A cysteine is the most distinctive residue of this site on cytochrome c from a Gammaproteobacteria bacterium. It ends a helical stretch that also presents a tyrosine, leucines and a glycine, and the loop beyond it carries a leucine and an aspartate. All structures and binding outcomes here are computed, not measured.

Target sequence: MSSHFWPCAALALLAAGALGETVSESPDAAVARYDYLLHCAGCHLADGSGAPPEVPPLRSMARLAAMPDGRDYLVRVPEVAQAPLRNARLANLLNWALQEFSRDKSPAGFRPLSAKEVGDARRRILKDPLRTRAEILEAAR

Starting minibinder, 92 residues: MSIAEKVRKFLRSVKKYFDRRTRKLYRELARGFKEAIREYVEKGLSLQEILELMNEIYSKVRKKLAALGARKQIRALRKAYMKLLKEIRKSQ

Here is the predicted structure of the unmutated complex.
Amino acid sequence: MSSHFWPCAALALLAAGALGETVSESPDAAVARYDYLLHCAGCHLADGSGAPPEVPPLRSMARLAAMPDGRDYLVRVPEVAQAPLRNARLANLLNWALQEFSRDKSPAGFRPLSAKEVGDARRRILKDPLRTRAEILEAAR
Amino acid sequence: MSIAEKVRKFLRSVKKYFDRRTRKLYRELARGFKEAIREYVEKGLSLQEILELMNEIYSKVRKKLAALGARKQIRALRKAYMKLLKEIRKSQ
Repeated sequence: MSSHFWPCAALALLAAGALGETVSESPDAAVARYDYLLHCAGCHLADGSGAPPEVPPLRSMARLAAMPDGRDYLVRVPEVAQAPLRNARLANLLNWALQEFSRDKSPAGFRPLSAKEVGDARRRILKDPLRTRAEILEAAR
Repeated sequence: MSIAEKVRKFLRSVKKYFDRRTRKLYRELARGFKEAIREYVEKGLSLQEILELMNEIYSKVRKKLAALGARKQIRALRKAYMKLLKEIRKSQ
């Protein structure tokens, strides 16, 4: 009785550990990657490299998000604010993109964008997003 | 209209913008997209899987066009590809 439970329990623990270490993309990450491919990748490309200067690289998103105005800016870009996605889904996409394309993937204490933050900011669409971006990055210097 | 037919229409719409010096890049784009469609139909790839394949091929060709300074081809390809993605999204 006990020997049968011991081998089964040990095998189950090893399988769970292996599954945990090799866990595929979460459901929220899979949705975000799908949304990125449909709404963003045509301009920013699969790797987020864009086409500077007109289409900025997404590797700067973490640096922008670290600035008070930068979190707001990421949502207020016209193509982002006007994307046909509900607030929670747009927040999921933006949070995923920050992790996906940032050079600095350390756990730097970044607070995820909330659906409420996104909903409030997306109503205030930027007229000149490239100028605003440059101003934020200059101030972060 | 099926995703395969949408992709064929996309390829036809951009072909005329490619010239002698970019012709090999059009062939790379077309070969890659046709292979992706074949795998989609024959192997039952998900919509997300074919989008990933297409975006990788598109991104590679976009970067090669940029290295050639082929700005006309870049603009035409981007516009047509964004239209393709919009049509795929609306059909879902």

The binder lays helix 3 along the site, from target Ala30 to Asp47, while helix 4 meets target Leu38, His39, Gly42 and Cys43. Each candidate is made from the current lead and compared with it, beginning with the starting design.

## Candidate 1: A66Q

Should A66Q go into the affinity-maturation round?

Result: Yes; it is predicted to boost binding. Binder Ala66, in helix 3, has no lasting contact with the target, whereas the longer glutamine just reaches target Leu45, Gly50 and Ala51. Elsewhere, binder Arg78 settles against target Cys43, and binder Glu52 loses its salt bridge to target Arg33. A polar amide may suit the edge of this loop, though so light a touch may not explain the whole gain. This candidate becomes the current lead.

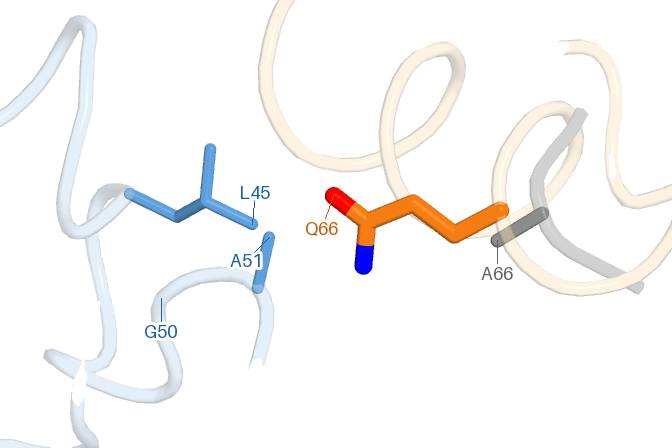
A66Q beside target Leu45, Gly50 and Ala51, with the old side chain gray, the new one orange and target residues blue. These views use one predicted model apiece and draw its polar contacts as dashes; only those that persist from model to model count as bonds in the text.

## Candidate 2: L53R

Does L53R weaken or strengthen the binder's grip?

Result: Neither; the predicted grip is essentially unchanged. Position 53 lies in binder helix 3, but neither leucine nor arginine engages the target from there. Binder Asn55 gains a hydrogen bond to the backbone of target Ala46, binder Met82 shifts from target Gly42 to Cys43, and binder Leu47 leaves target Tyr34. These changes may offset one another. The current lead stays.

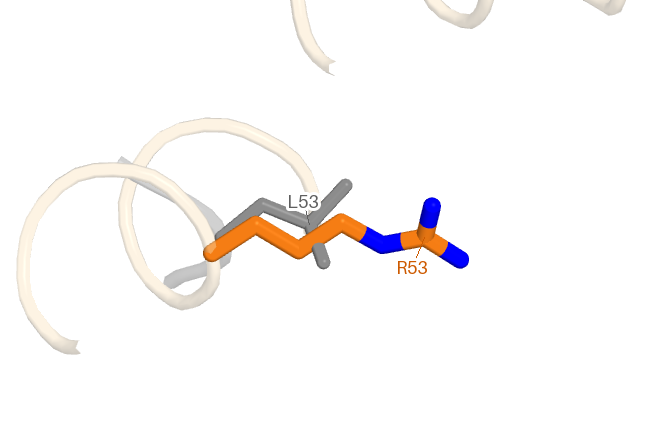
L53R, with no target residue near enough to draw.

## Candidate 3: Q48F

If the Q48F variant were made, would it lose grip on the target?

Result: No, its modelled grip stays about the same. Binder Gln48, early in helix 3, rests against target Tyr34. Phenylalanine keeps that contact and spreads onto target Arg33 and Leu37. An aromatic ring is a reasonable partner for this surface, yet the wider contact brings no clear benefit, and Gln48 is retained.

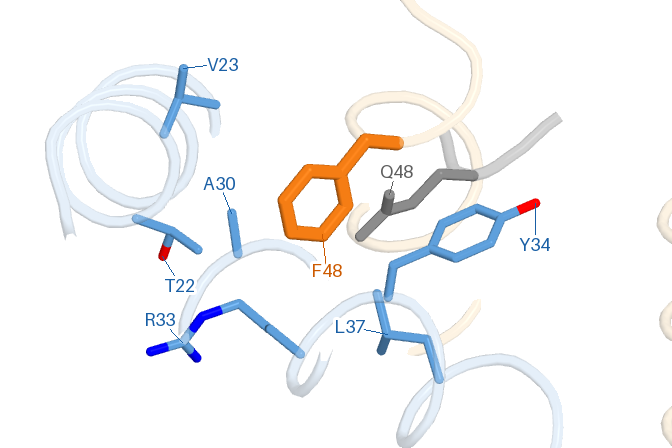
Q48F among target residues including Ala30, Arg33, Tyr34 and Leu37.

## Candidate 4: N55M

Is the N55M variant worse at binding than the current lead?

Result: No, they are predicted to be comparable. Binder Asn55, midway along helix 3, leans on target Leu37. The flexible, nonpolar methionine also reaches target Ala41, Leu45 and Ala46, but binder Tyr81 comes away from target Gly42. Better local packing may be paid for at helix 4. The substitution is not kept.

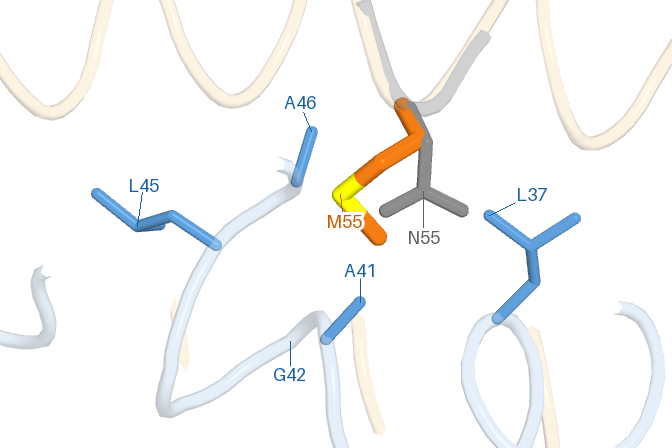
N55M with target Leu37, Ala41, Gly42, Leu45 and Ala46.

## Candidate 5: R62K

Does R62K belong in the affinity-maturation round?

Result: No; it is predicted to undermine binding severely. Binder Arg62, in helix 3, hydrogen-bonds to the backbone of target Gly42 and lies against target Leu45. With lysine, the binder cannot be placed reliably on the target, so its new contacts are unknown. Both residues are positively charged, which suggests that what matters is arginine's reach and its flat guanidinium group, a good donor for the backbone carbonyls exposed at a helix end. Arg62 stays.

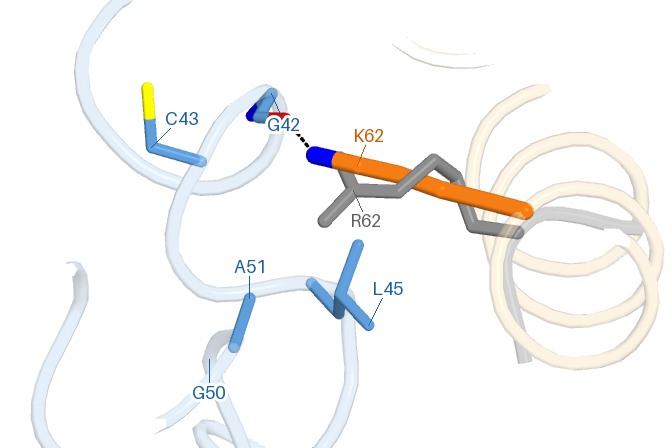
R62K with target Gly42, Cys43, Leu45, Gly50 and Ala51.

## Candidate 6: G44K

Would G44K strengthen the hold on the target or weaken it?

Result: It is expected to weaken it. Binder Gly44 sits in the loop before helix 3, and neither it nor lysine keeps contact with the target. Even so, binder Leu47 loses target Tyr34, and binder Arg78 loses target Cys43. Glycine allows backbone angles that other residues find costly, so replacing it may disturb the turn and the seating of the helices. The current lead keeps its glycine.

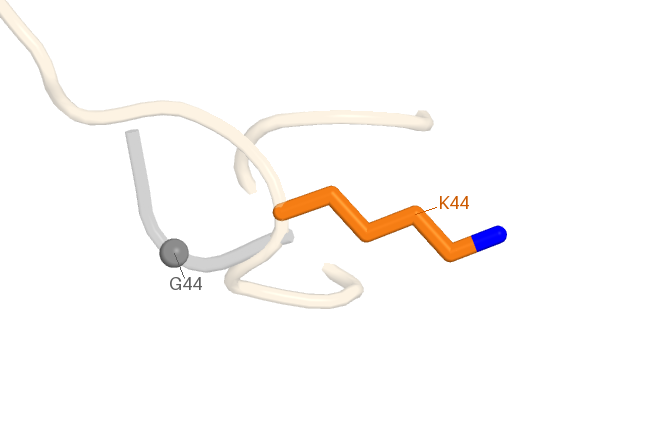
G44K, with the old binder overlaid on the new pose and no target residue close enough to show.

## Candidate 7: S59Q

Would a binder carrying S59Q lose grip?

Result: Yes, its grip is predicted to loosen. Binder Ser59, in helix 3, hydrogen-bonds to the backbone of target Ala46. Glutamine preserves that bond, adds one to the backbone of target Asp47, and presses against target Leu45 and Asp47. Meanwhile, binder Tyr81 loses target Gly42. The richer local contacts do not explain the decline; perhaps a short side chain lets the whole binder sit better against the loop. Ser59 remains.

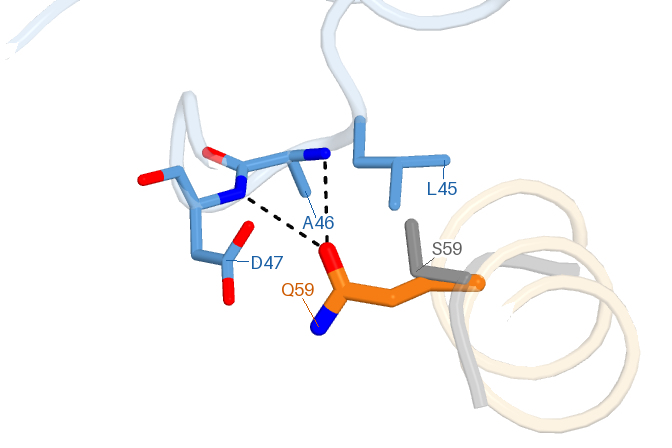
S59Q beside target Leu45, Ala46 and Asp47.

## Candidate 8: Q48V

Does the Q48V variant bind less well than the current lead?

Result: No, their computed binding is similar. Valine at this helix 3 position touches target Tyr34, as glutamine does. Binder Glu52 regains its salt bridge to target Arg33, and binder Ser59 meets target Leu45, without a clear advantage. Taken with Q48F, this suggests that position 48 tolerates quite different side chains. The current lead is unchanged.

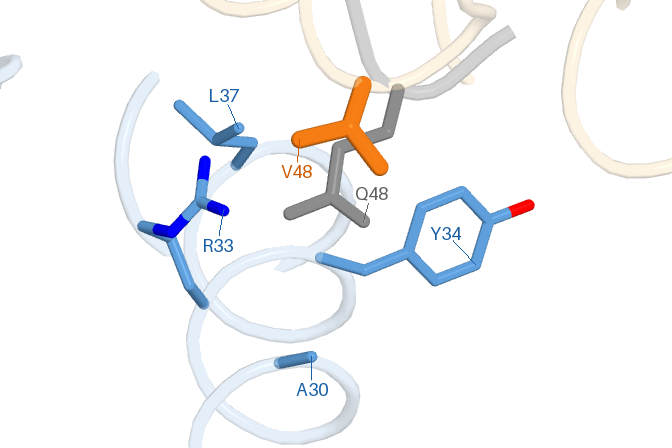
Q48V with target Ala30, Arg33, Tyr34 and Leu37.

## Candidate 9: N55S

Should N55S be taken into affinity maturation?

Result: Yes; it seems to boost modelled binding. Where binder Asn55 rests on target Leu37, serine only grazes target Leu37, Ala41 and Ala46. Binder Arg78 also loses target Cys43, so the contacts offer no direct explanation. A small residue may let helix 3 settle more comfortably, although the neutral outcome with methionine shows that size is not the whole story. N55S joins A66Q in the current lead.

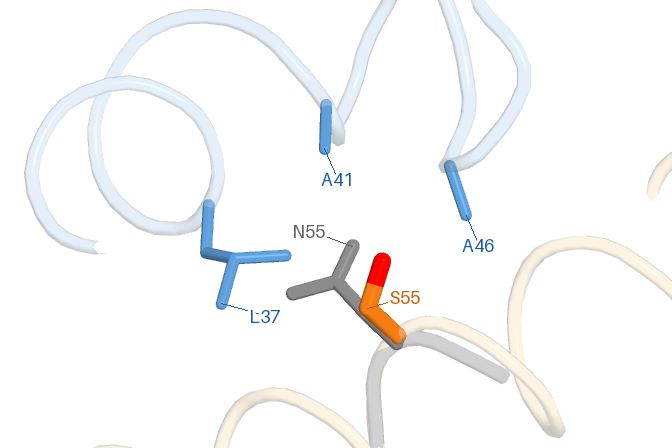
N55S facing target Leu37, Ala41 and Ala46.

## Candidate 10: L53R and M82N

Do L53R and M82N together weaken or strengthen the grip?

Result: They are predicted to strengthen it. Binder position 53 again stays clear of the target. In helix 4, binder Met82 lies against target Gly42, while the shorter, polar asparagine just brushes Gly42 and Cys43. Binder Arg78 returns to target Cys43, and binder Arg89 gains a hydrogen bond to the backbone of target Leu38.

Helix 4 may therefore be better seated. L53R alone makes little difference in an earlier lead, which hints at a role for M82N, but M82N is never tested alone and the credit belongs to the pair. Both enter the current lead.

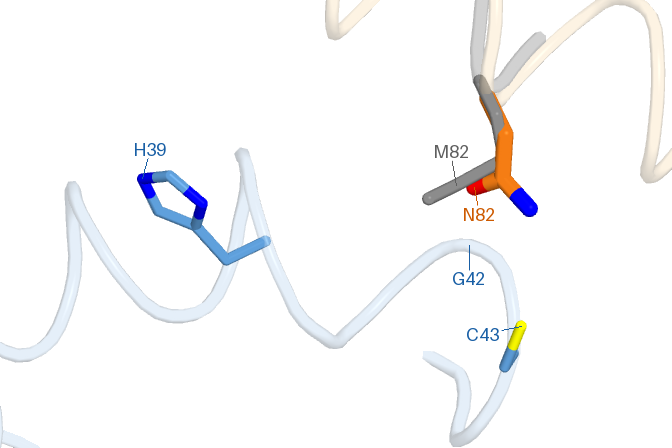
M82N with target His39, Gly42 and Cys43.

## Candidate 11: F33V

If F33V were introduced, would the binder lose its hold?

Result: No, the expected hold is about the same. Binder position 33 is in helix 2, where neither phenylalanine nor the smaller valine has a stable target contact. Binder Leu51 picks up target Leu37, to no evident advantage. The substitution is left out.

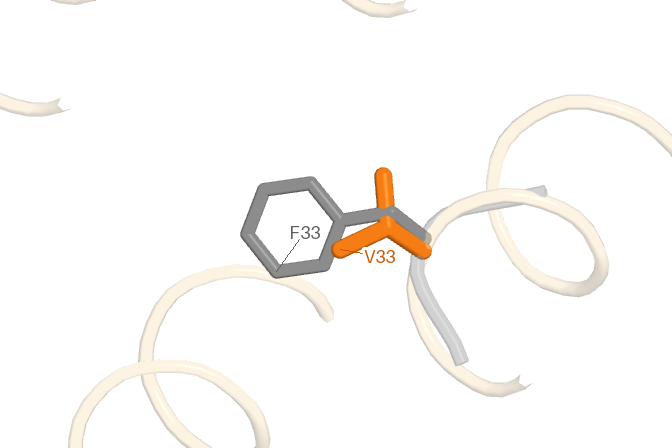
F33V, with no target residue within drawing range.

## Candidate 12: E35K and E49Q

Is a variant with E35K and E49Q a poorer binder than the current lead?

Result: No, the predictions are comparable. The substitutions reverse a negative charge in binder helix 2 and remove another in helix 3. Neither position engages the target before or after, though binder Ser59 gains contact with target Leu45. Making the binder more positive at these places appears to do little, and neither change is carried forward.

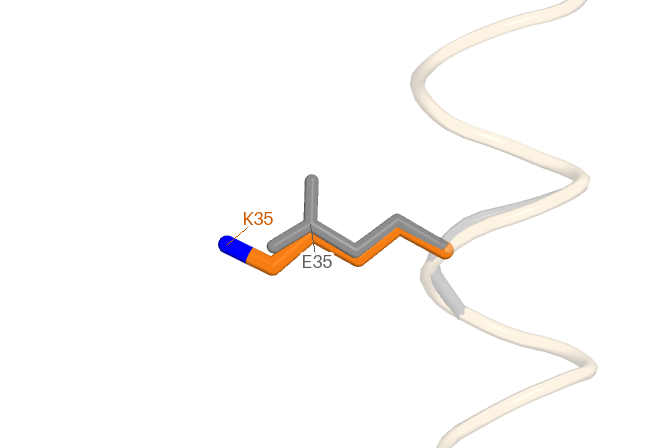
E35K, with no target residue close enough to appear.

## Candidate 13: L85F

Is L85F one to include in affinity maturation?

Result: No; predicted binding falls sharply. Binder Leu85, in helix 4, nestles against target Leu38. Phenylalanine touches both target Leu37 and Leu38, but binder Arg89, a helical turn away, loses its hydrogen bond to the Leu38 backbone. Since both side chains are hydrophobic, shape is the likelier problem: the rigid ring may prop helix 4 out of position. Leu85 is kept.

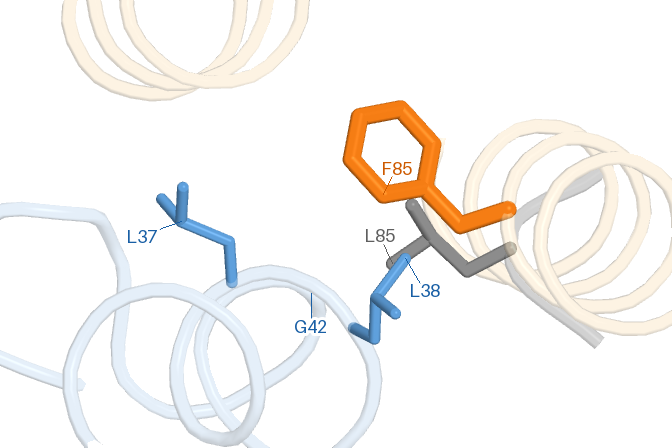
L85F with target Leu37, Leu38 and Gly42.

## Candidate 14: V14A

Does V14A loosen or tighten the grip on the target?

Result: Neither; the computed grip hardly changes. Binder Val14, in helix 1, makes no sustained target contact, and nor does alanine. Binder Ser59 gains packing against target Leu45, and binder Gln66 against target Ala51, but these distant adjustments bring no clear gain. The current lead stands.

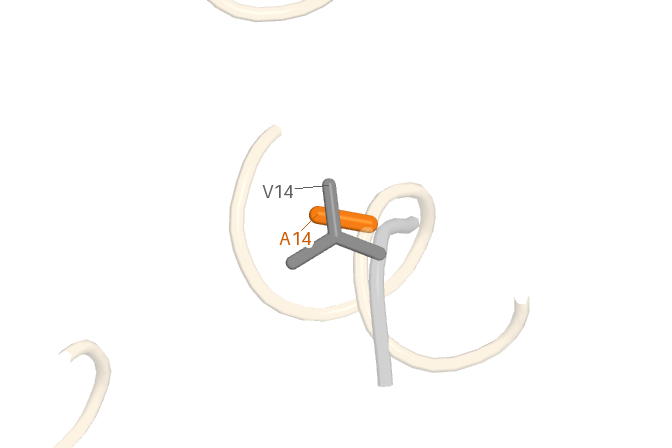
V14A, with no target residue near enough to be shown.

## Candidate 15: S55W and L85M

Would the binder lose grip with S55W and L85M together?

Result: Yes, its grip is predicted to loosen greatly. In place of the light touch of binder Ser55, tryptophan presses on target Tyr36, Leu37, Ala41, Leu45 and Ala46 and hydrogen-bonds to the Ala41 backbone. Binder Met85 meets target Leu38, as leucine does. Elsewhere, binder Ser59 gains target Leu45 and binder Lys63 hydrogen-bonds to target Ser49, while binder Gln48 loses its bond to the backbone of target Ala30.

The bulky indole may act as a wedge under helix 3, or methionine may fit poorly at a position already sensitive to substitution. This candidate cannot separate the two, and both are discarded.

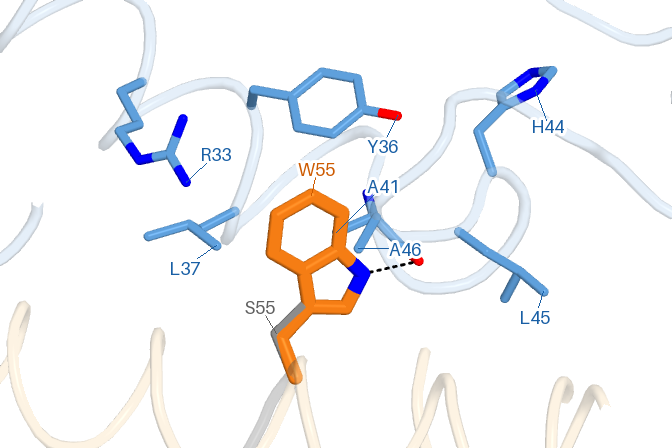
S55W, with the old binder overlaid on the new pose, among target residues including Tyr36, Leu37, Ala41, Leu45 and Ala46.

## Candidate 16: K24P

Is the K24P variant worse at binding than the current lead?

Result: No, they are modelled as comparable. Binder position 24, in helix 2, has no persistent target contact with either residue. Proline often disrupts helices, but any local strain here does not seem to reach the interface. Lys24 stays.

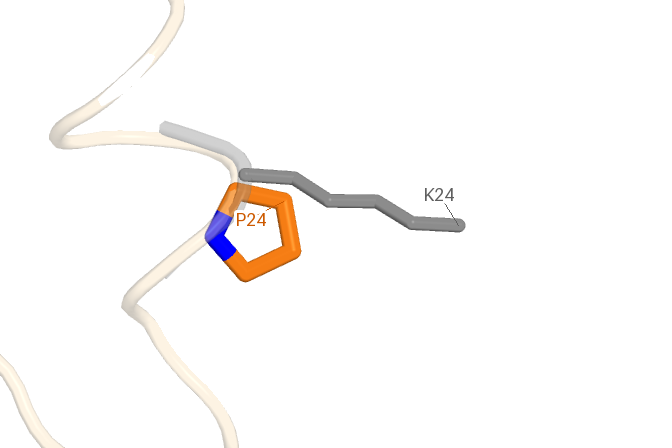
K24P, with no target residue close enough to draw.

## Candidate 17: E49Q

Should E49Q alone go into the affinity-maturation round?

Result: Optional; predicted binding seems unaffected. Although binder position 49 neighbours interface residue Gln48 in helix 3, neither glutamate nor glutamine holds on to the target. This agrees with the earlier pairing with E35K, and the substitution is not adopted.

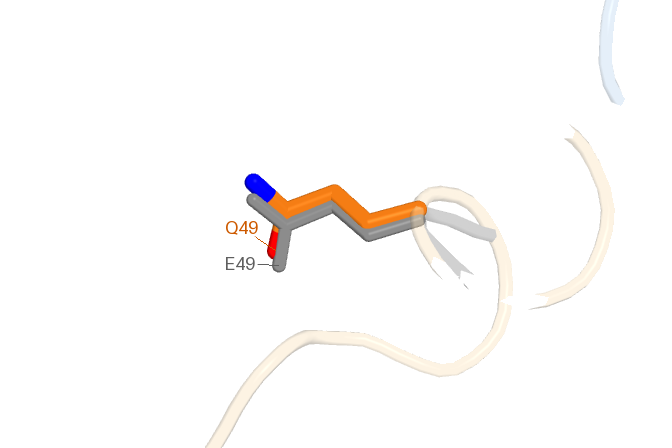
E49Q, with no target residue near enough to include.

## What this target wants from a binder

The best design overall is candidate 10, which carries L53R, N55S, A66Q and M82N. It is predicted to bind far better than the starting design, and its interface is modelled with confidence.

Final sequence: MSIAEKVRKFLRSVKKYFDRRTRKLYRELARGFKEAIREYVEKGLSLQEILERMSEIYSKVRKKLQALGARKQIRALRKAYNKLLKEIRKSQ

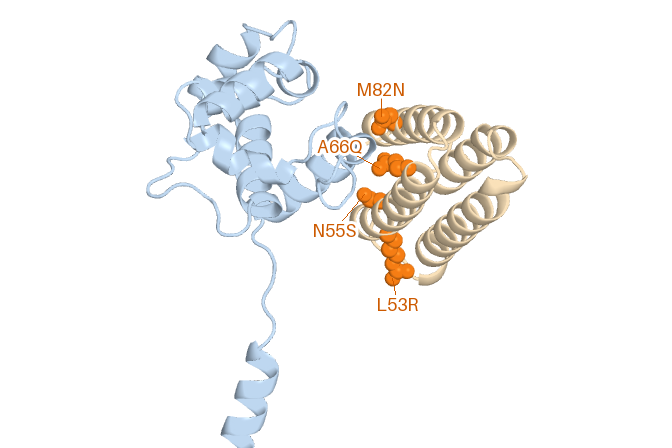
The whole final complex, with the target pale blue, the binder pale orange and the side chains that differ from the start as orange spheres.

The predictions favor a binder that hydrogen-bonds to the target's backbone while covering its leucines. On binder helix 3, Tyr58 and Arg62 bond to target Gly42 and lie against target Leu45, and lysine is no substitute for that arginine. The short binder Ser59 bonds to target Ala46, and the positive binder Lys63 pairs with target Asp47. Binder Gln48, Leu51 and Glu52 cover the patch around target Tyr34, Leu37 and Leu38, with position 48 accepting polar, aromatic or branched side chains.

On helix 4, binder Leu85 and Ile88 give target Leu38 aliphatic partners, and binder Arg89 bonds to its backbone. Binder Tyr81 covers target Gly42, and binder Arg78 rests on target Cys43. Where the binder touches only lightly, the predictions favor polar residues: serine at 55, glutamine at 66, and asparagine at 82 in company with Arg53.

They argue against lysine in place of binder Gly44 or Arg62, glutamine at 59, phenylalanine at 85, and tryptophan at 55 combined with methionine at 85. The substitutions tried in helices 1 and 2 change little. On this target, a larger side chain that touches more of the surface often leaves predicted binding no better, and sometimes much worse.